# Substitutions in a minibinder against a SUF system NifU family protein

The target is an archaeal SUF system NifU family Fe-S cluster assembly protein, or possibly one domain of it.

Target sequence: MNQETHPSLVNPLILKNQIGEDLSETEEIYKENIIDHYKHPHNKGEIEHTTSHRELNTSCGDELTIYLNINNNIIENISFTGHGCAISQASVSMLTDKLKGMSVEQAQQISQEDILNLLGIPISYVRMKCALLSLKTVQGALC

Starting binder sequence: SELARLRRELEELRGEPDPEVRYYRRLALAALRTLEKMAEQARKEGPESVNSREARNILKILRYALRRAQRAAREARRRARR

Structure prediction before any mutation:
Amino acid sequence: MNQETHPSLVNPLILKNQIGEDLSETEEIYKENIIDHYKHPHNKGEIEHTTSHRELNTSCGDELTIYLNINNNIIENISFTGHGCAISQASVSMLTDKLKGMSVEQAQQISQEDILNLLGIPISYVRMKCALLSLKTVQGALC
Amino acid sequence: SELARLRRELEELRGEPDPEVRYYRRLALAALRTLEKMAEQARKEGPESVNSREARNILKILRYALRRAQRAAREARRRARR
């Protein structure tokens, strides 16, 4: 069942037409968006909050604290503090934008794939912990 | 259409000399071109031929970059009036 061969994988012309010509332009868009979120983070700073949670990536020293202002099961405001690589900082900047206004229930369903889709570029194995530190920190704050 | 409107707004920023305006306009224009290609593909081959999640992400980037370019242009014009 797993590992079925997909017809699209064996037709390189169709793959090139659907993703190849615009692949570098689309990837560049996501890369530039990551850089912008790193240089100009959204929602950075401490706010008045009902709960907070801190996570540390002991491998590289990346650190995030998430602050949530929850009212009537809605995340009315969210912010973060901390430091880390461009991937971790951009990830939390993007995730906090996504969570603002979301119900706690919906926020608890955010997956690792959702984070990777926000970043939009392939994330290497080495960088995966950086990319997902934001989600881990939010999940801790929502416990 | 929304893409046509966003294209007109980007065109209004053409020629602005401020480096921040030029940067965000370039990013927004790249996102717009990608969305226009996706919309054409969806029209010709059906909506299933386009990754809707990717389209939504790129549209968010376009809107953000456009807002930043417009803000930078307003700030640059204020400085120039002095």

All structures and binding effects described here are computed predictions, and none has been measured.

## Candidate 1: I58L and R81A

Combining I58L and R81A in the binder's third helix is computed to be unfavorable. I58 only grazes target T26 and Y30, and R81 has no lasting contact, yet the candidate cannot be placed reliably on the target. These sparse contacts do not explain the loss, and the starting design remains the incumbent.

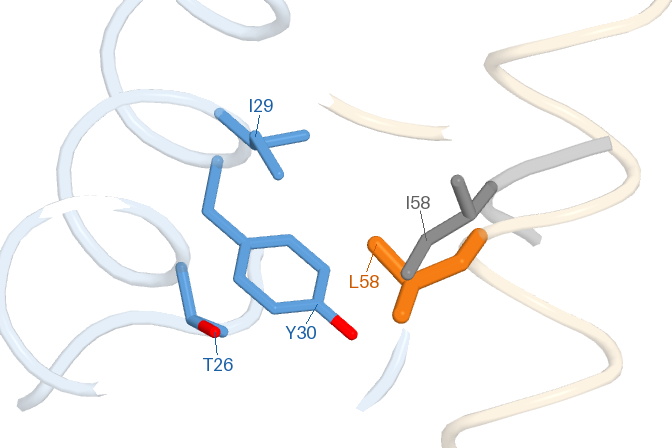
I58L beside target T26, I29 and Y30, with the old side chain in gray, the new one in orange and target residues in blue. Each close-up shows one of several predicted models, with close polar atoms joined by dashes; the text follows the consensus of the predictions, so the two can differ.

## Candidate 2: V21A and N57Q

With V21A and N57Q, the modelled interface deteriorates. V21, in helix 2, makes no regular contact with the target. N57, in helix 3, lies against target Y30 and hydrogen-bonds to the backbone of target N117. Glutamine keeps the amide but extends it by one methylene, which may disturb that fit. The candidate's position is uncertain, and neither substitution is kept.

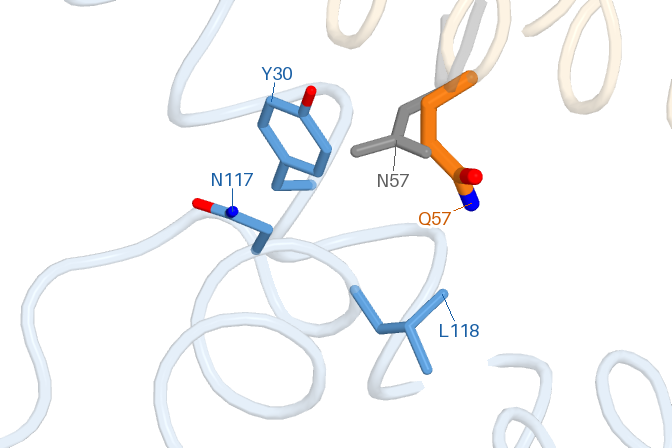
N57Q near target Y30, N117 and L118, with the variant laid onto the earlier design's pose.

## Candidate 3: N57Q

On its own, N57Q is also computed to be unfavorable, and again no dependable binding mode emerges. The longer amide is therefore enough to unsettle this design without V21A. It may not fit between target Y30 and N117 as the starting helices lie. The incumbent keeps N57.

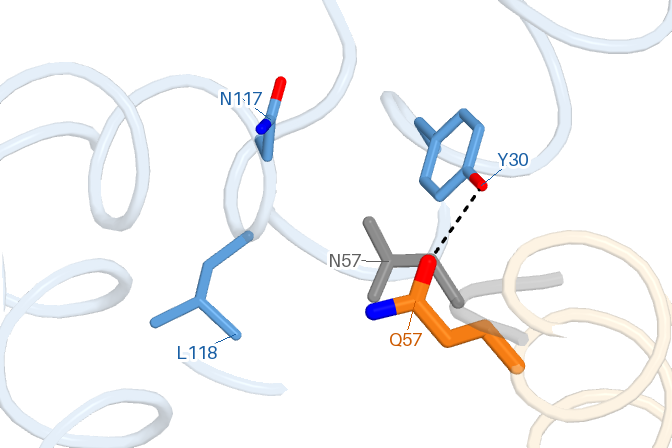
N57Q beside target Y30, N117 and L118.

## Candidate 4: Y23H, L27M and R33G

Together, Y23H, L27M and R33G in helix 2 are predicted to be highly advantageous. H23 gives up the tyrosine's hydrogen bond to target E32, and G33 loses the arginine's faint contact with target E25. Where L27 rests on target I29 and E32, M27 rests on E32 and N33. The binder shifts, bringing its I58 against target Y30.

The long, flexible methionine may allow a better seating of the helices, although this candidate cannot apportion the credit. All three substitutions enter the new incumbent.

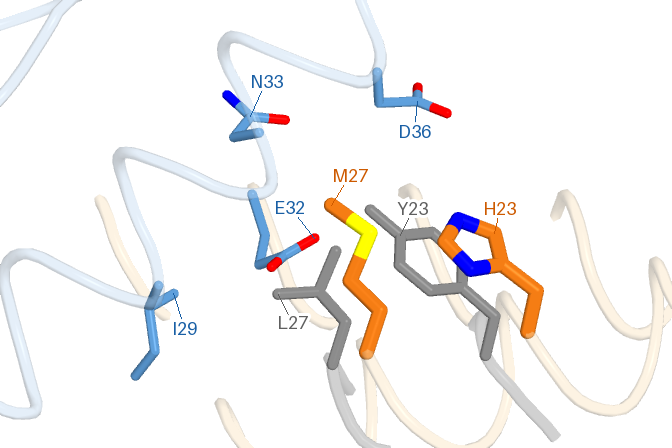
Y23H and L27M with target I29, E32, N33 and D36.

## Candidate 5: Y24L

Y24L is predicted to be severely damaging. In helix 2, Y24 both lies against target D36 and hydrogen-bonds to it. Leucine offers neither a broad ring nor a donor for the carboxylate, which probably explains why the model no longer finds a convincing complex. Y24 stays.

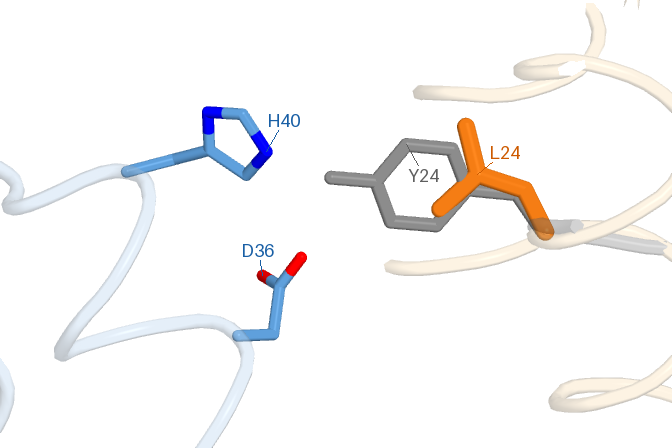
Y24L near target D36 and H40, with the variant laid onto the earlier design's pose.

## Candidate 6: M27L

The modelled interface deteriorates sharply with M27L. Restoring leucine in place of the methionine that covers target E32 and N33 leaves the binder without a well-defined position. Leucine is shorter and branched, so it may fit poorly in the shifted arrangement. Position 27 thus appears important to the earlier gain, and the incumbent retains M27.

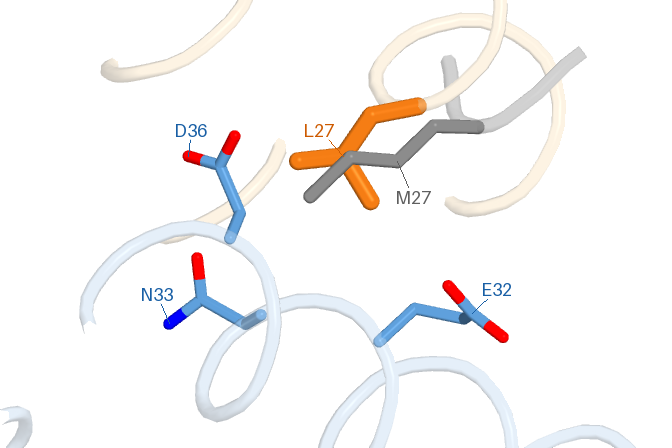
M27L beside target E32, N33 and D36.

## Candidate 7: M27F and E54Q

The pair M27F and E54Q is computed to be favorable. F27 meets the same target residues as methionine, E32 and N33, with a broader and more rigid surface. In helix 3, E54 contacts target T26, whereas Q54 reaches Y30 as well. Removing a negative charge may also suit this acidic face of the target. Either substitution could account for the gain, and both are carried forward.

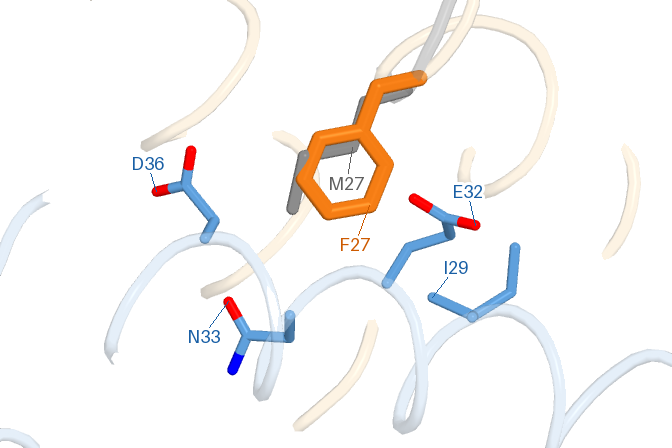
M27F with target I29, E32, N33 and D36.

## Candidate 8: I61N and R68Y

Introducing I61N and R68Y into helix 3 is predicted to be very damaging. I61 nestles among target I29, Y30 and N33, while R68 merely brushes target D36 and H40. The candidate has no trustworthy placement. A polar asparagine on a largely hydrophobic patch is the likelier cause, but the loss of positive charge near D36 could contribute. The incumbent stands.

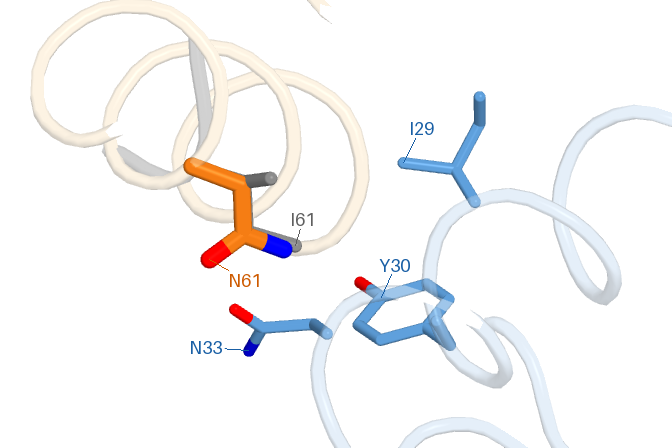
I61N near target I29, Y30 and N33, with the variant laid onto the earlier design's pose.

## Candidate 9: A30Y

A30Y is computed to be strongly unfavorable. The alanine in helix 2 makes only glancing contact with target I29, whereas the tyrosine presses on target E25, E28 and I29. The binder moves: its A31 and T34 meet target I29, and its Q54 hydrogen-bonds to target T26. Despite these added contacts, the bulky ring seems to push the helices out of a better arrangement. A30 is retained.

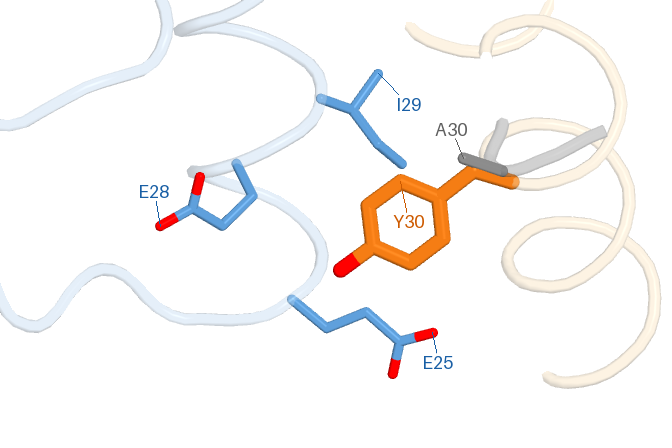
A30Y against target E25, E28 and I29.

## Candidate 10: Y64Q

With Y64Q, the modelled interface deteriorates. Y64, in helix 3, hydrogen-bonds to target D36 and lies against D36 and H42. Glutamine only skims target N33, D36, H37 and H42, so polarity alone appears unable to replace the ring and its hydroxyl.

Elsewhere, binder Y24 gains a hydrogen bond to target H40, while binder A31 and R68 settle against target I29 and D36, respectively. These gains do not compensate, and Y64 stays.

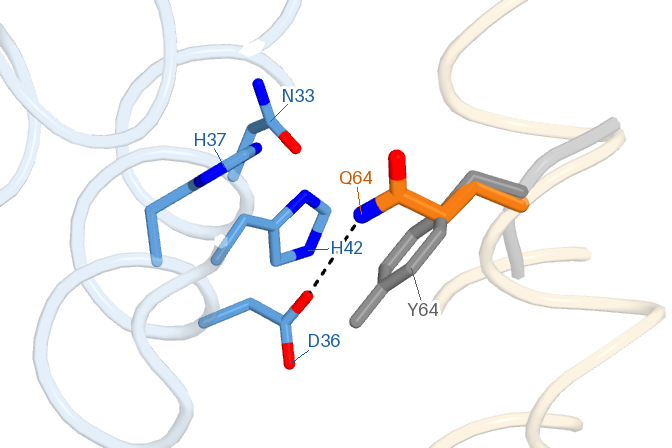
Y64Q with target N33, D36, H37 and H42.

## Candidate 11: N57Q

In the present incumbent, N57Q is predicted to be advantageous. Like asparagine, glutamine rests on target Y30 and hydrogen-bonds to both Y30 and the backbone of target N117. Binder R53 gains a hydrogen bond to N117, while binder Y64 loses its packing against target H42.

The same substitution is unfavorable in the starting design. Since then the binder has shifted and the neighboring position 54 has changed, which may make room for the longer amide. A rejected substitution can merit another test once its surroundings differ. Q57 joins the incumbent.

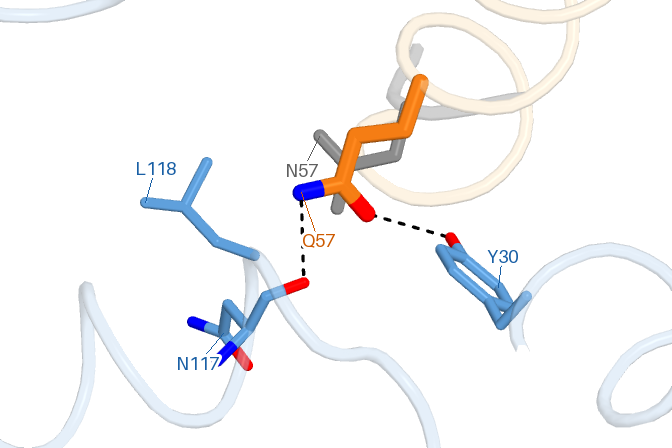
N57Q beside target Y30, N117 and L118.

## Candidate 12: H23Y, F27Q and Q57Y

The combination of H23Y, F27Q and Q57Y is computed to be highly unfavorable, and it yields no credible docked structure. H23 has only a marginal contact with target E32. F27Q, however, removes the ring covering target E32 and N33, and Q57Y puts a bulky group in place of the amide linking target Y30 and N117. Either could be responsible, and none of the three is adopted.

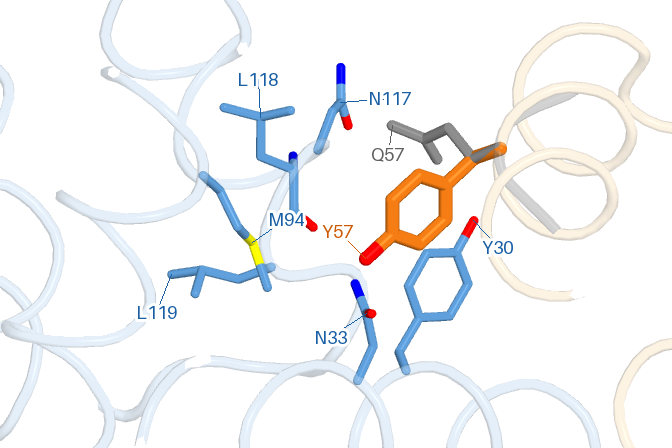
Q57Y near target Y30, N33, M94, N117, L118 and L119, with the variant laid onto the earlier design's pose.

## Candidate 13: A30W, R53M and I61V

The modelled interface deteriorates severely under A30W, R53M and I61V, and the binder's location becomes uncertain. Tryptophan may crowd target I29, as tyrosine seems to at the same position. Methionine cannot reproduce the hydrogen bond from binder R53 to target N117, and valine offers less surface than I61 to target I29 and N33. These effects cannot be separated, and the incumbent is unchanged.

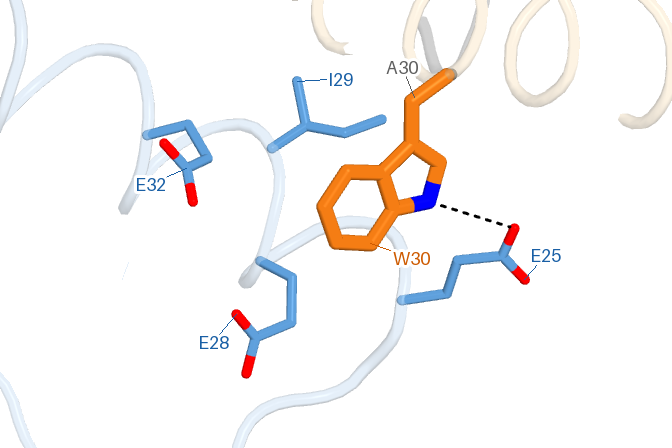
A30W with target E25, E28, I29 and E32.

## Candidate 14: H23R and T34F

Pairing H23R with T34F in helix 2 is predicted to be damaging. R23 turns a slight contact with target E32 into salt bridges with E32 and D36, and F34 spreads over target E25, T26 and I29, where threonine meets only T26.

On helix 3, however, R53 loses its hydrogen bond to target N117, and Q57 no longer packs against target Y30. Gains on one helix may come at the expense of the other, and both substitutions are dropped.

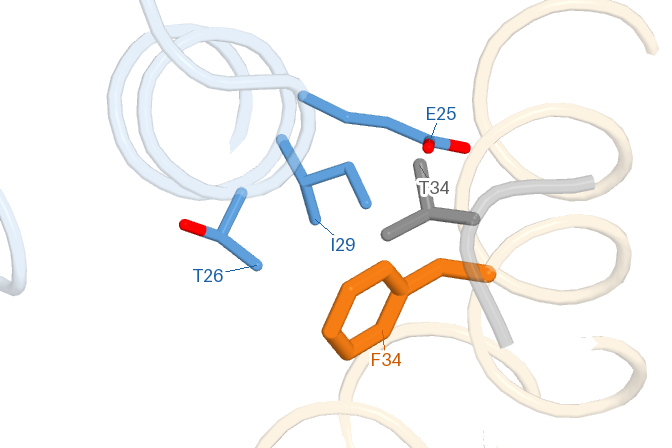
T34F against target E25, T26 and I29.

## Candidate 15: Y64L

Y64L is computed to be markedly unfavorable. The incumbent's tyrosine leans on target D36 and hydrogen-bonds to it, whereas with leucine the complex is poorly defined. A purely hydrophobic side chain is probably an unsuitable partner for the carboxylate, so Y64 remains.

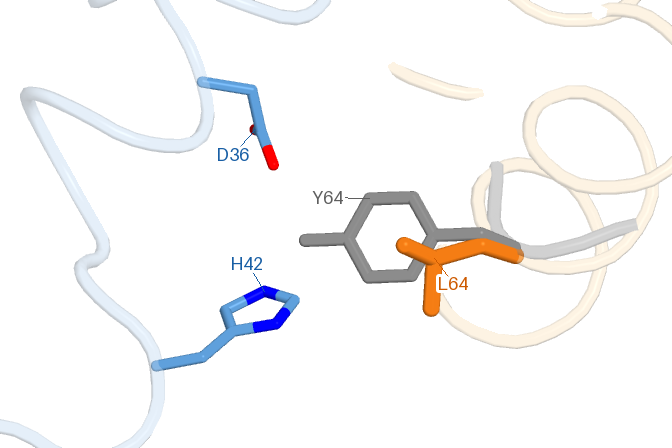
Y64L near target D36 and H42, with the variant laid onto the earlier design's pose.

## Candidate 16: Y64V

Y64V is likewise predicted to be severely damaging. The short valine scarcely reaches target D36 and cannot hydrogen-bond to it through its side chain. The binder shifts, losing the hydrogen bond from its R53 to target N117 and the contact between its I58 and target Y30. The tyrosine seems to hold all of helix 3 in place, and the incumbent keeps it.

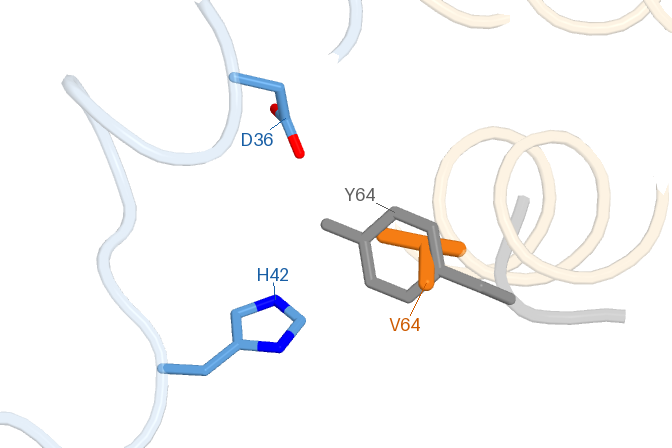
Y64V with target D36 and H42.

## Candidate 17: G33R

G33R is predicted to be tolerated, with essentially no change. Neither glycine nor arginine at this helix 2 position contacts the target consistently, although binder A31 now meets target I29. The result suggests that R33G contributes little to the earlier gain, though the background now differs. The incumbent keeps G33.

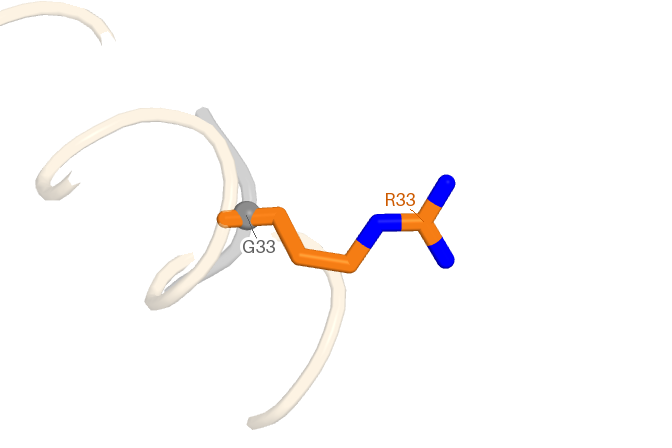
G33R, with no target residue close enough to be drawn.

## The final design

Candidate 11 is the best design overall, carrying Y23H, L27F, R33G, E54Q and N57Q. Its modelled interface is well defined and greatly improved over the start.

Final binder sequence: SELARLRRELEELRGEPDPEVRHYRRFALAALGTLEKMAEQARKEGPESVNSRQARQILKILRYALRRAQRAAREARRRARR

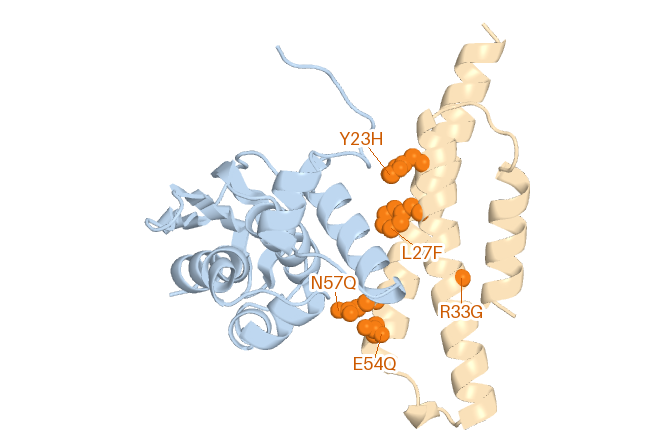
The final complex, with the target in pale blue, the binder in pale orange and the side chains that differ from the start as orange spheres.

## What the target wants from a binder

The predictions favor two helices laid along the target surface from E25 to D36, with an additional hold on N117. Target D36 is best served by tyrosines at binder positions 24 and 64, each supplying a ring and a hydrogen bond. Position 27 favors a large hydrophobic side chain, phenylalanine or methionine, over target E32 and N33.

In the preferred model, binder I61 covers target I29 and N33, while binder Q54, Q57 and I58 surround target Y30. Binder Q57 and R53 hydrogen-bond to target N117, although glutamine at 57 is favored only after the other substitutions. At the edge, binder T34 meets target T26, and binder K37 forms a salt bridge with target E25. Binder position 33 accepts glycine or arginine.

The predictions argue against replacing either tyrosine with a smaller side chain, returning to leucine at 27, or placing a bulky ring at binder position 30. They also caution against added contacts on helix 2 that loosen the hold of helix 3 on target Y30 and N117.